# Mutating a minibinder against a bacterial dehydratase

The surface this binder covers consists of a helix, neighbouring strands and adjoining loops, with hydrophobic and charged side chains side by side. It belongs to a putative bacterial pterin-4-alpha-carbinolamine dehydratase. All structures and binding effects here come from computation, not measurement.

Target sequence: MDDLPSEGTPMDDLASKKCQPCQGGVPPLEGEALRRLHTQLGNGWRIVDGHHLEKEYVFPDFREALAFVNRVGELAEAEGHHPDVYLAWGRVRLQIWTHKIDGLTESDFILAAKADRCR

The starting binder, 74 residues long: QSRGPVTPEITAKILQPHDAKSEAEGERLMRELFDIMERAAREGKSTLIVPSKEEQEADIAAMKAFVRARRAAQ

Co-folded model of the target and the binder:
């Protein structure tokens, strides 16, 4: 019953945050910090080799997959942070990581959460 | 240079297979699109992941099934 002190706070939604420019020389996220963000993100995203986030979306056809990719592209331009995208017939796979540090930052998780909302 | 997942050239071509009138036309358009994607990736102009040959063939097969189903519904 008790021991939920901060659980009752408003949800701190990753998608409501803004991607911040990566400061060079900062190490990639790892360990507990990485696990915490992954849990917060949820929604079927995978972390691959501790290096990038990955998720595949399925659509009825190529036209709907492309429309999603275009919305993600606009999001990426607005945030200044860009995923790698596989676009195929009825499928989109996103891979998100911070190229400057060759690994994961909080902005990657923020972008992933925002990309889910483009669905 | 700014990177997006889809270049203007890819955008111009990417929906053509969806509207193909035959499986053969669709296959030709899909293969042309994959060639354009490969070039854009090689030149650093796109963040698109170039599909493997196996993925390309699977995508072409899915497109052909789509064209077949559409024609059968006439």
């Amino acid at each position: 019953m008790d021991d939920l002190p901060s659980e009752g706070t408003p949800m701190d939604d990753l998608a409501s945050k803004k991607c911040q420019p990566c400061q060079g020389g900062v190490p990639p996220l790892e360990g507990e910090a990485l696990r915490r963000l992954h849990t917060q993100l949820g929604n079927g995203w995978r972390i691959v080799d501790g290096h990038h986030l990955e998720k595949e979306y399925v659509f009825p056809d190529f036209r709907e997959a492309l429309a999603f990719v275009n919305r993600v592209g606009e999001l990426a331009e607005a945030e200044g942070h860009h995923p790698d995208v596989y676009l195929a017939w009825g499928r989109v796979r996103l891979q998100i990581w911070t190229h400057k540090i060759d690994g994961l930052t909080e902005s990657d998780f923020i972008l992933a959460a925002k990309a889910d909302r483009c669905r | 240079q700014s990177r997006g997942p889809v270049t203007p050239e890819i955008t111009a071509k990417i929906l053509q297979p969806h509207d193909a009138k035959s499986e053969a036309e669709g296959e030709r358009l899909m293969r042309e699109l994959f060639d354009i994607m490969e070039r854009a990736a090689r030149e650093g102009k796109s963040t698109l992941i170039v599909p493997s040959k196996e993925e390309q063939e699977a995508d072409i097969a899915a497109m052909k099934a789509f064209v077949r189903a559409r024609r059968a519904a006439q």

Each mutant is made from, and compared with, the working design, meaning the best binder so far.

## His18 to Tyr

The starting binder has no reliable placement on the target, so His18, in its first helix, has no assignable contacts. Would a Tyr18 mutant outcompete it?

Prediction: No, plausibly it would lose. Its placement stays uncertain, so contacts offer no explanation.

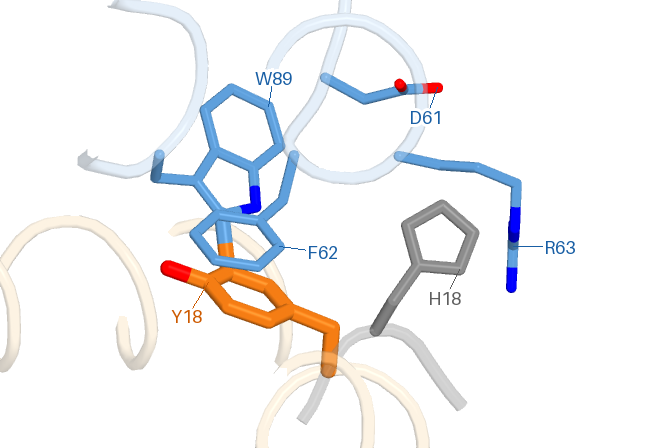
His18 to Tyr, with the old side chain gray, the new one orange, and target Asp61, Phe62, Arg63 and Trp89 blue. Only one of the repeated predictions is pictured each time, with dashes for its possible hydrogen bonds; the description keeps to bonds found in a majority of the models.

## Glu55 to Tyr

Glu55 sits in the binder's third helix. Is it true that tyrosine here would impair recognition of the target?

Prediction: True, recognition would be impaired. Trading the acid for an aromatic ring leaves the binding mode unresolved.

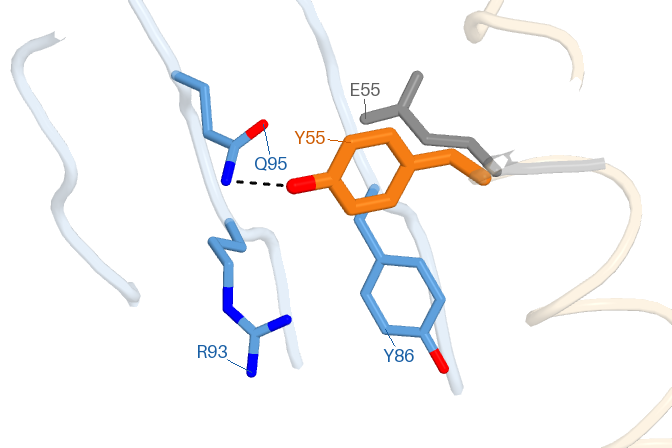
Glu55 to Tyr beside target Tyr86, Arg93 and Gln95, with the old binder overlaid on the new pose.

## His18 to Gln and Leu48 to Lys

This pair puts an amide in the binder's first helix and a positive charge in a loop. Would it be preferred for engaging the target?

Prediction: No, the working design is expected to bind better. No dependable interface emerges to show why.

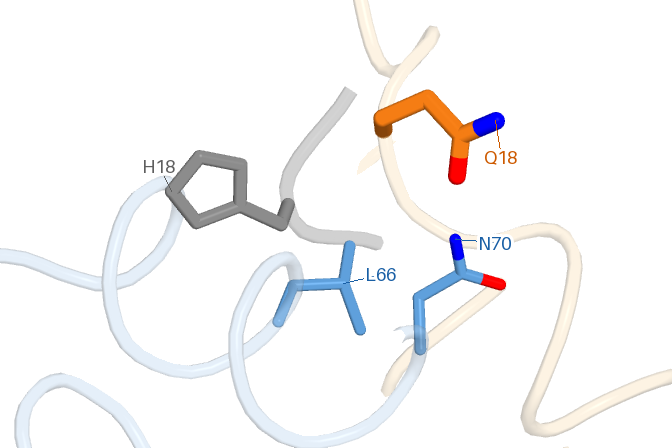
His18 to Gln beside target Leu66 and Asn70, with the old binder overlaid on the new pose.

## Ile14 to Leu and Glu55 to Lys

One mutation reshapes a hydrophobic side chain in the first helix, and the other reverses a charge in the third. Would this mutant outcompete the working design?

Prediction: No, it would probably lose. Where it sits remains unclear, as does the cause.

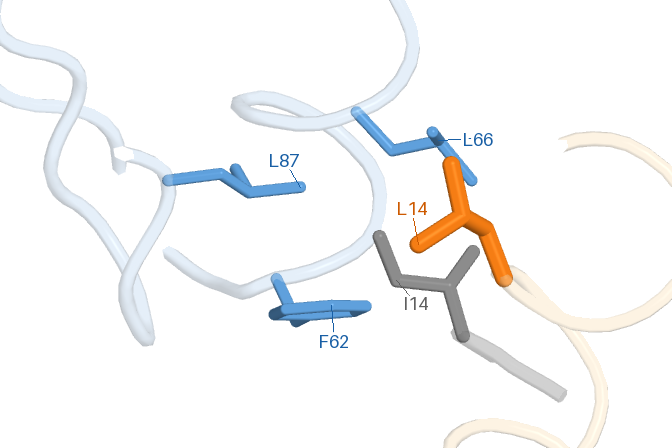
Ile14 to Leu with target Phe62, Leu66 and Leu87.

## Pro17 to Val

Pro17 lies within the binder's first helix. Valine here would impair recognition: true?

Prediction: Not true; recognition would improve greatly, and this becomes the working design. The binder now has a defined placement, with Val17 against target Trp89. Proline lacks the backbone NH needed for helical hydrogen bonding, so valine may steady the helix while supplying a hydrophobic contact.

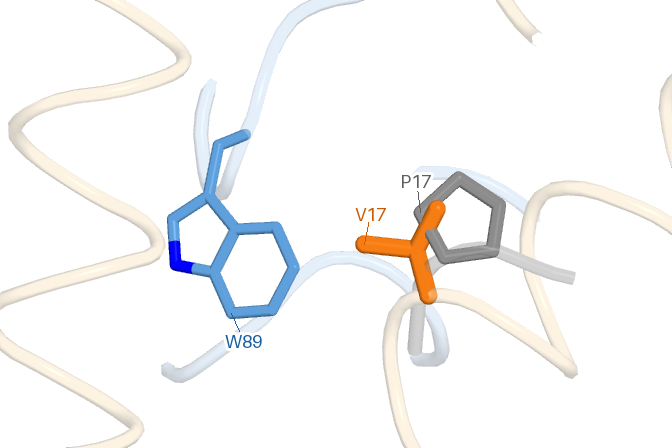
Pro17 to Val with target Trp89.

## Ile49 to Val and Glu55 to Arg

Binder loop residue Ile49 rests on target Val85 and Tyr86, with a backbone hydrogen bond to Val85. Glu55 forms a salt bridge with target Arg93. Would the double mutant be preferred?

Prediction: No, the working design is modelled to bind better. Val49 keeps those contacts and adds target Asp84, but Arg55 lies near target Arg91 and Arg93. Charge repulsion is a likely cost, though it is not tested alone.

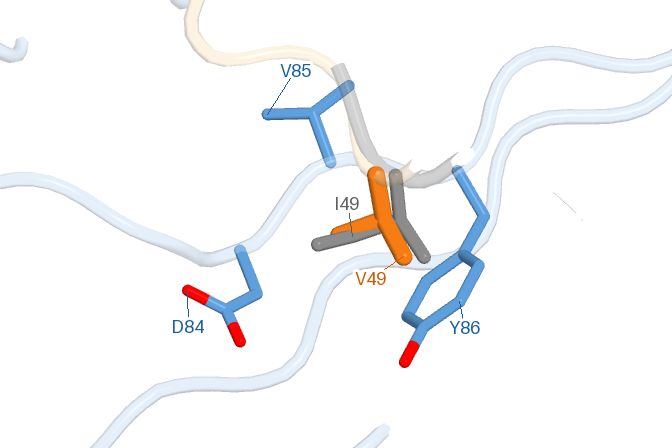
Ile49 to Val with target Asp84, Val85 and Tyr86.

## Ile14 to Met and Leu15 to Gln

In the binder's first helix, Ile14 touches target Phe62 and Leu66, and Leu15 touches target Arg63. Would this mutant outcompete the working design?

Prediction: No, plausibly it would lose by a wide margin. Met14 also reaches target Leu87, Gln15 hydrogen-bonds to Arg63, and packing increases elsewhere. These gains do not explain the loss.

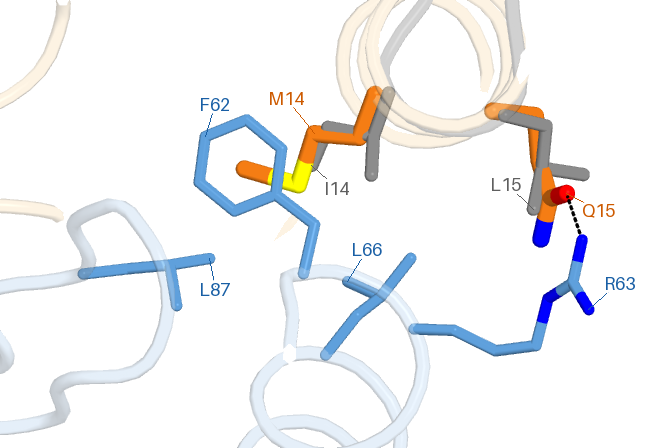
Ile14 to Met and Leu15 to Gln with target Phe62, Arg63, Leu66 and Leu87.

## Asp59 to Thr

Asp59, in the binder's third helix, lies against target Ala88 and Trp89 and forms a salt bridge with Arg91. Is it true that threonine would impair recognition?

Prediction: Not true; recognition stays about steady, and the working design keeps Asp59. Thr59 retains the packing without the bridge, while binder Met30 gains contact with target Phe62. The bridge appears dispensable.

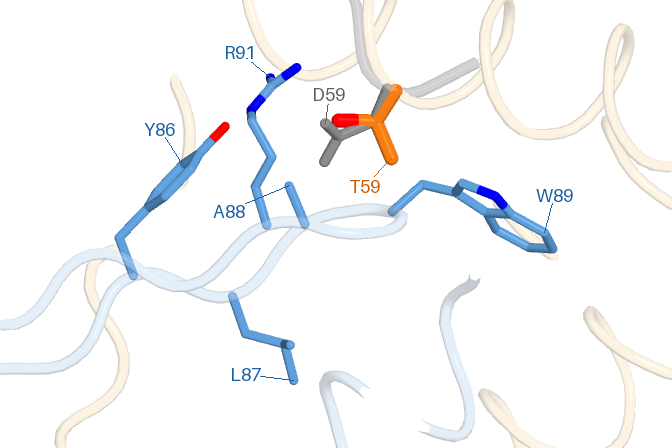
Asp59 to Thr with target Ala88, Trp89 and Arg91.

## Asp59 to Phe

The same aspartate, by target Ala88, Trp89 and Arg91, now becomes phenylalanine. Would this mutant be preferred?

Prediction: No, the working design is expected to bind better. Phe59 touches target Leu87 and Ala88 but loses Trp89 and the salt bridge, and binder His18 loses its hydrogen bond to target Arg63. Since threonine is tolerated, bulk is a likelier problem than lost charge.

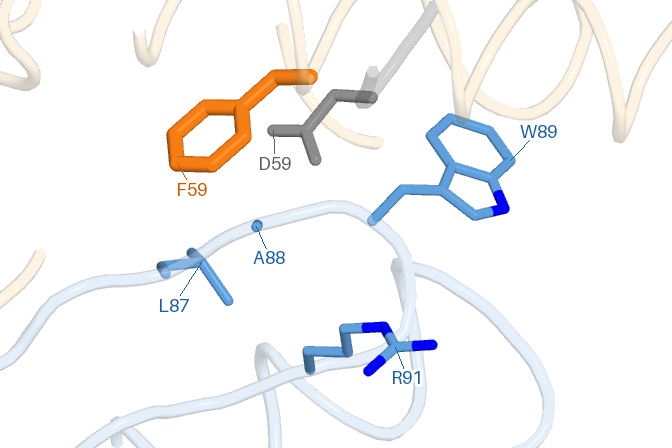
Asp59 to Phe with target Leu87, Ala88, Trp89 and Arg91.

## Pro5 to Leu and Leu15 to Tyr

Binder loop residue Pro5 only grazes target Val69 and Gly73, while Leu15 leans on target Arg63. Would this mutant outcompete the working design?

Prediction: Yes, plausibly it would, and both mutations carry forward. Leu5 settles against target Val69, Gly73 and Val85, and Tyr15 spans target Arg63 and Leu66. Fuller hydrophobic coverage probably helps, though the two contributions cannot be separated.

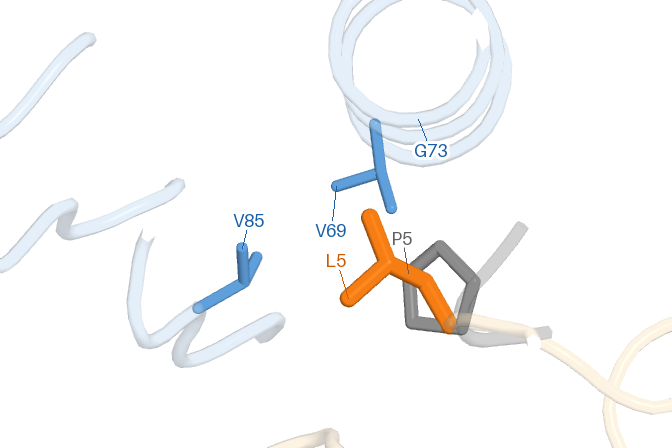
Pro5 to Leu with target Val69, Gly73 and Val85.

## Phe66 to Tyr

Phe66, in the binder's third helix, contacts target Asp61 and Trp89. Adding a hydroxyl to its ring would impair recognition: true?

Prediction: Not true; recognition stays roughly level, and Phe66 is retained. Tyr66 touches only Trp89, and binder His18 and Asp19 lose their polar links to target Arg63, apparently at little net cost.

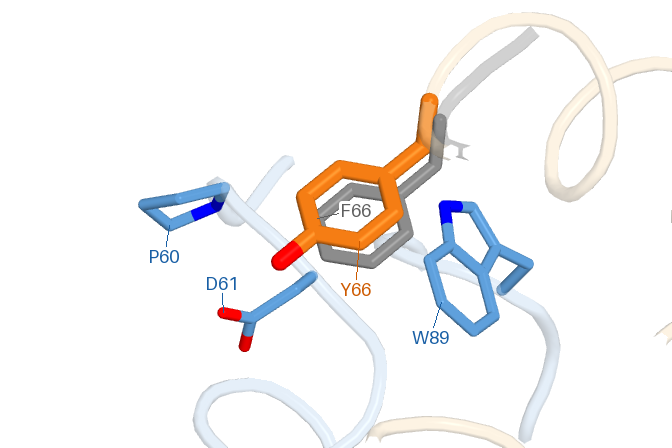
Phe66 to Tyr with target Pro60, Asp61 and Trp89.

## Ile14 to Leu and Tyr15 to Glu

Binder Ile14 covers target Phe62 and Leu66, and Tyr15 covers target Arg63 and Leu66. Would this mutant be preferred?

Prediction: No, the working design is computed to bind far better. Leu14 keeps both partners, while Glu15 forms a salt bridge with Arg63 but leaves Leu66. Among other shifts, binder Val17 loses target Trp89. The new charge pair may be poor compensation for lost packing.

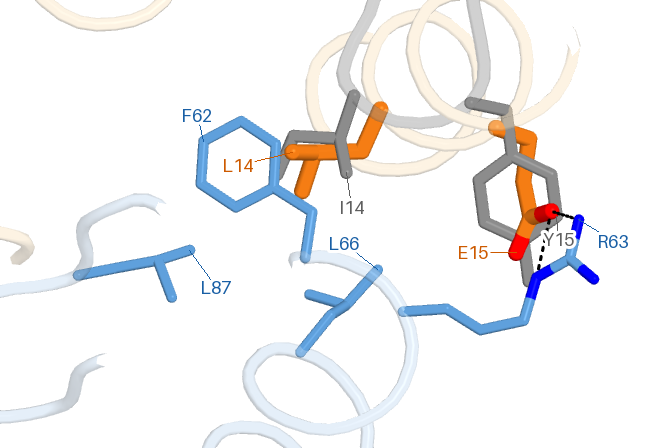
Ile14 to Leu and Tyr15 to Glu with target Phe62, Arg63, Leu66 and Leu87.

## Asp19 to Ile and Leu33 to Phe

Asp19, in the binder's first helix, forms a salt bridge with target Arg63. Leu33, in its second, touches target Phe62. Would this mutant outcompete the working design?

Prediction: No, plausibly it would lose. Phe33 still meets Phe62, but Ile19 finds no lasting partner, and binder His18 loses hydrogen bonds to target Asp61 and Arg63. Thinning this polar network may contribute.

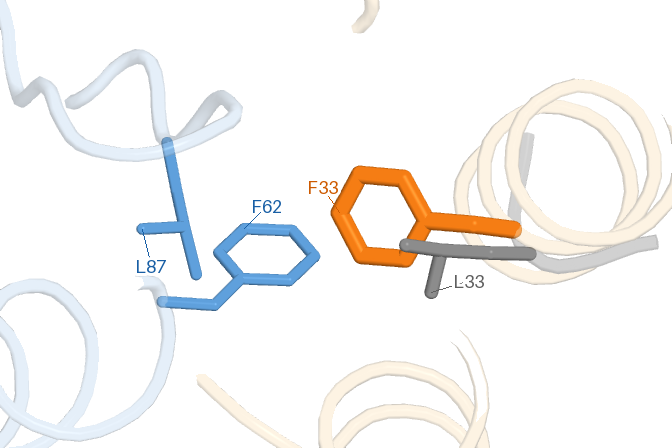
Leu33 to Phe with target Phe62 and Leu87.

## Tyr15 to Met and Asp59 to His

Binder Tyr15 lies across target Arg63 and Leu66, while Asp59 touches target Ala88 and pairs with Arg91. Is it true that these mutations would impair recognition?

Prediction: True, recognition would suffer. Met15 keeps only Arg63, and His59 exchanges the salt bridge for packing and a hydrogen bond with target Tyr86. Reduced coverage of Leu66 may matter, but either mutation could be responsible.

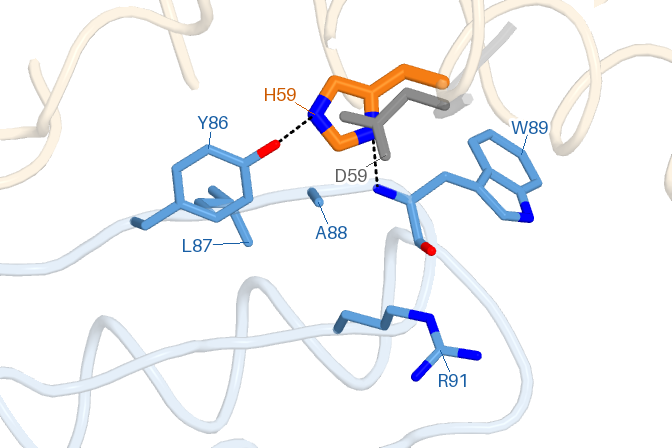
Asp59 to His with target Tyr86, Ala88 and Arg91.

## Ile14 to Ala and Tyr15 to Leu

Both binder residues touch target Leu66, with Ile14 also on target Phe62 and Tyr15 on target Arg63. Would the smaller pair be preferred?

Prediction: No, the working design is expected to bind far better. Ala14 keeps Phe62 and Leu15 keeps Arg63, but both lose Leu66, as does binder Val6. Uncovering this hydrophobic patch is the likely cost.

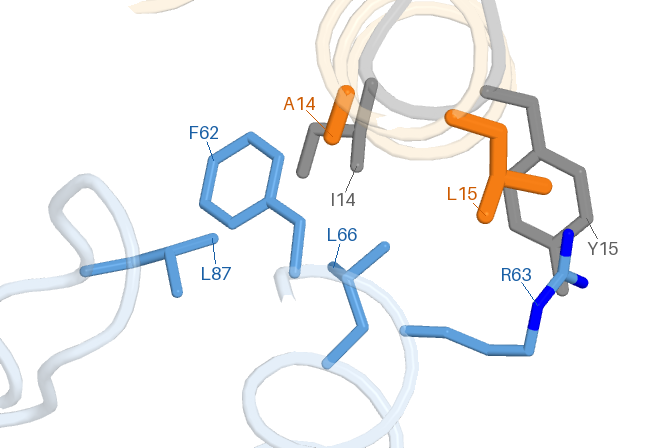
Ile14 to Ala and Tyr15 to Leu with target Phe62, Arg63, Leu66 and Leu87.

## Leu48 to Ile and Ile49 to Met

In the binder's loop, Leu48 contacts target Val85 and Leu87, and Ile49 runs along target Asp84, Val85 and Tyr86. Would this mutant outcompete the working design?

Prediction: No, it would likely lose. The backbone hydrogen bond to Val85 survives, but packing narrows to Val85 for Ile48 and Tyr86 for Met49. Binder His18 also loses its hydrogen bond to target Arg63. Side-chain shape seems to matter along this strand.

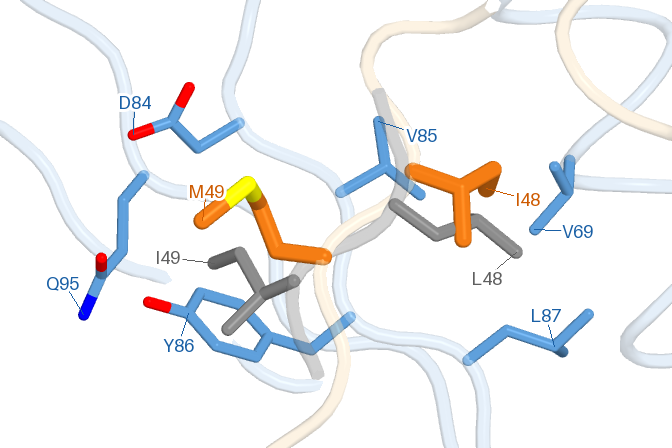
Leu48 to Ile and Ile49 to Met with target Asp84, Val85, Tyr86 and Leu87.

## His18 to Asn and Pro51 to Leu

Binder His18 touches and hydrogen-bonds to target Asp61 and Arg63, while loop residue Pro51 just brushes target Tyr86. These mutations would impair recognition: true?

Prediction: Not true; recognition would improve greatly, and both are kept. Asn18 nestles against target Asp61, Phe62 and Arg63, hydrogen-bonding to the backbone of the latter two, and Leu51 rests on Tyr86. Binder Val17 gains target Phe62 and binder Asp59 bonds to the backbone of target Trp89, though binder Ala62 loses Trp89. Asparagine may cap the start of the target helix while leucine buries aromatic surface, but neither can be credited alone.

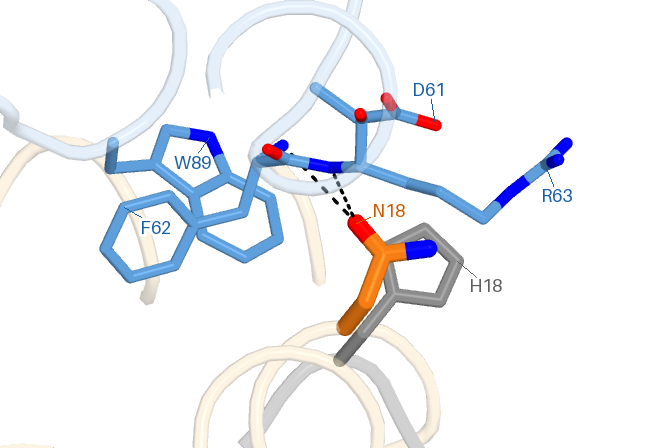
His18 to Asn with target Asp61, Phe62, Arg63 and Trp89.

## The final design

The best design combines Pro5 to Leu, Leu15 to Tyr, Pro17 to Val, His18 to Asn and Pro51 to Leu. It is predicted to bind far better than the start, with a confidently modelled interface.

Final sequence: QSRGLVTPEITAKIYQVNDAKSEAEGERLMRELFDIMERAAREGKSTLIVLSKEEQEADIAAMKAFVRARRAAQ

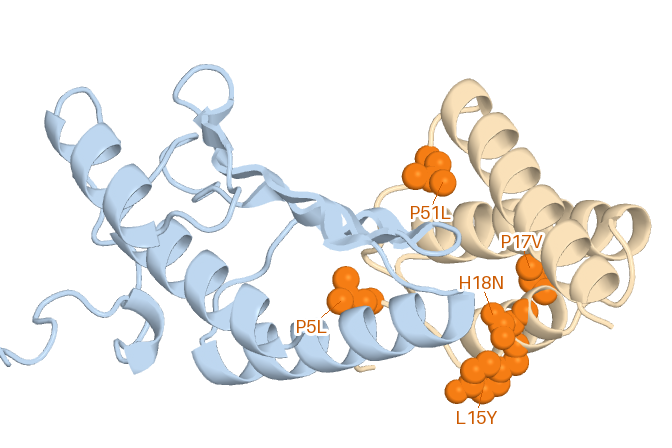
The final complex, with the target pale blue, the binder pale orange and the mutated side chains as orange spheres.

## What does this target want from a binder?

The predictions favor broad hydrophobic coverage. Binder Val17, the only mutation to help on its own, meets target Trp89 and Phe62. Binder Ile14 and Tyr15 cover the target helix around Leu66, and binder Leu5 reaches target Val69 and Val85. Binder Leu48, Ile49 and Leu51 line the target strand from Asp84 to Leu87, supported by a backbone hydrogen bond.

Among polar residues, they favor a short amide at binder position 18 that reaches the target backbone, at least alongside Leu51. They also favor keeping the acids at 19 and 55 opposite target arginines, although Asp19 is changed only in a pair. Position 59 accepts a small side chain, aspartate or threonine.

The predictions disfavor proline at binder position 17 and a bulky ring at 59. Paired mutations also argue against shrinking 14 and 15, placing glutamine or glutamate at 15, reshaping 48 and 49, or putting a positive charge at 55.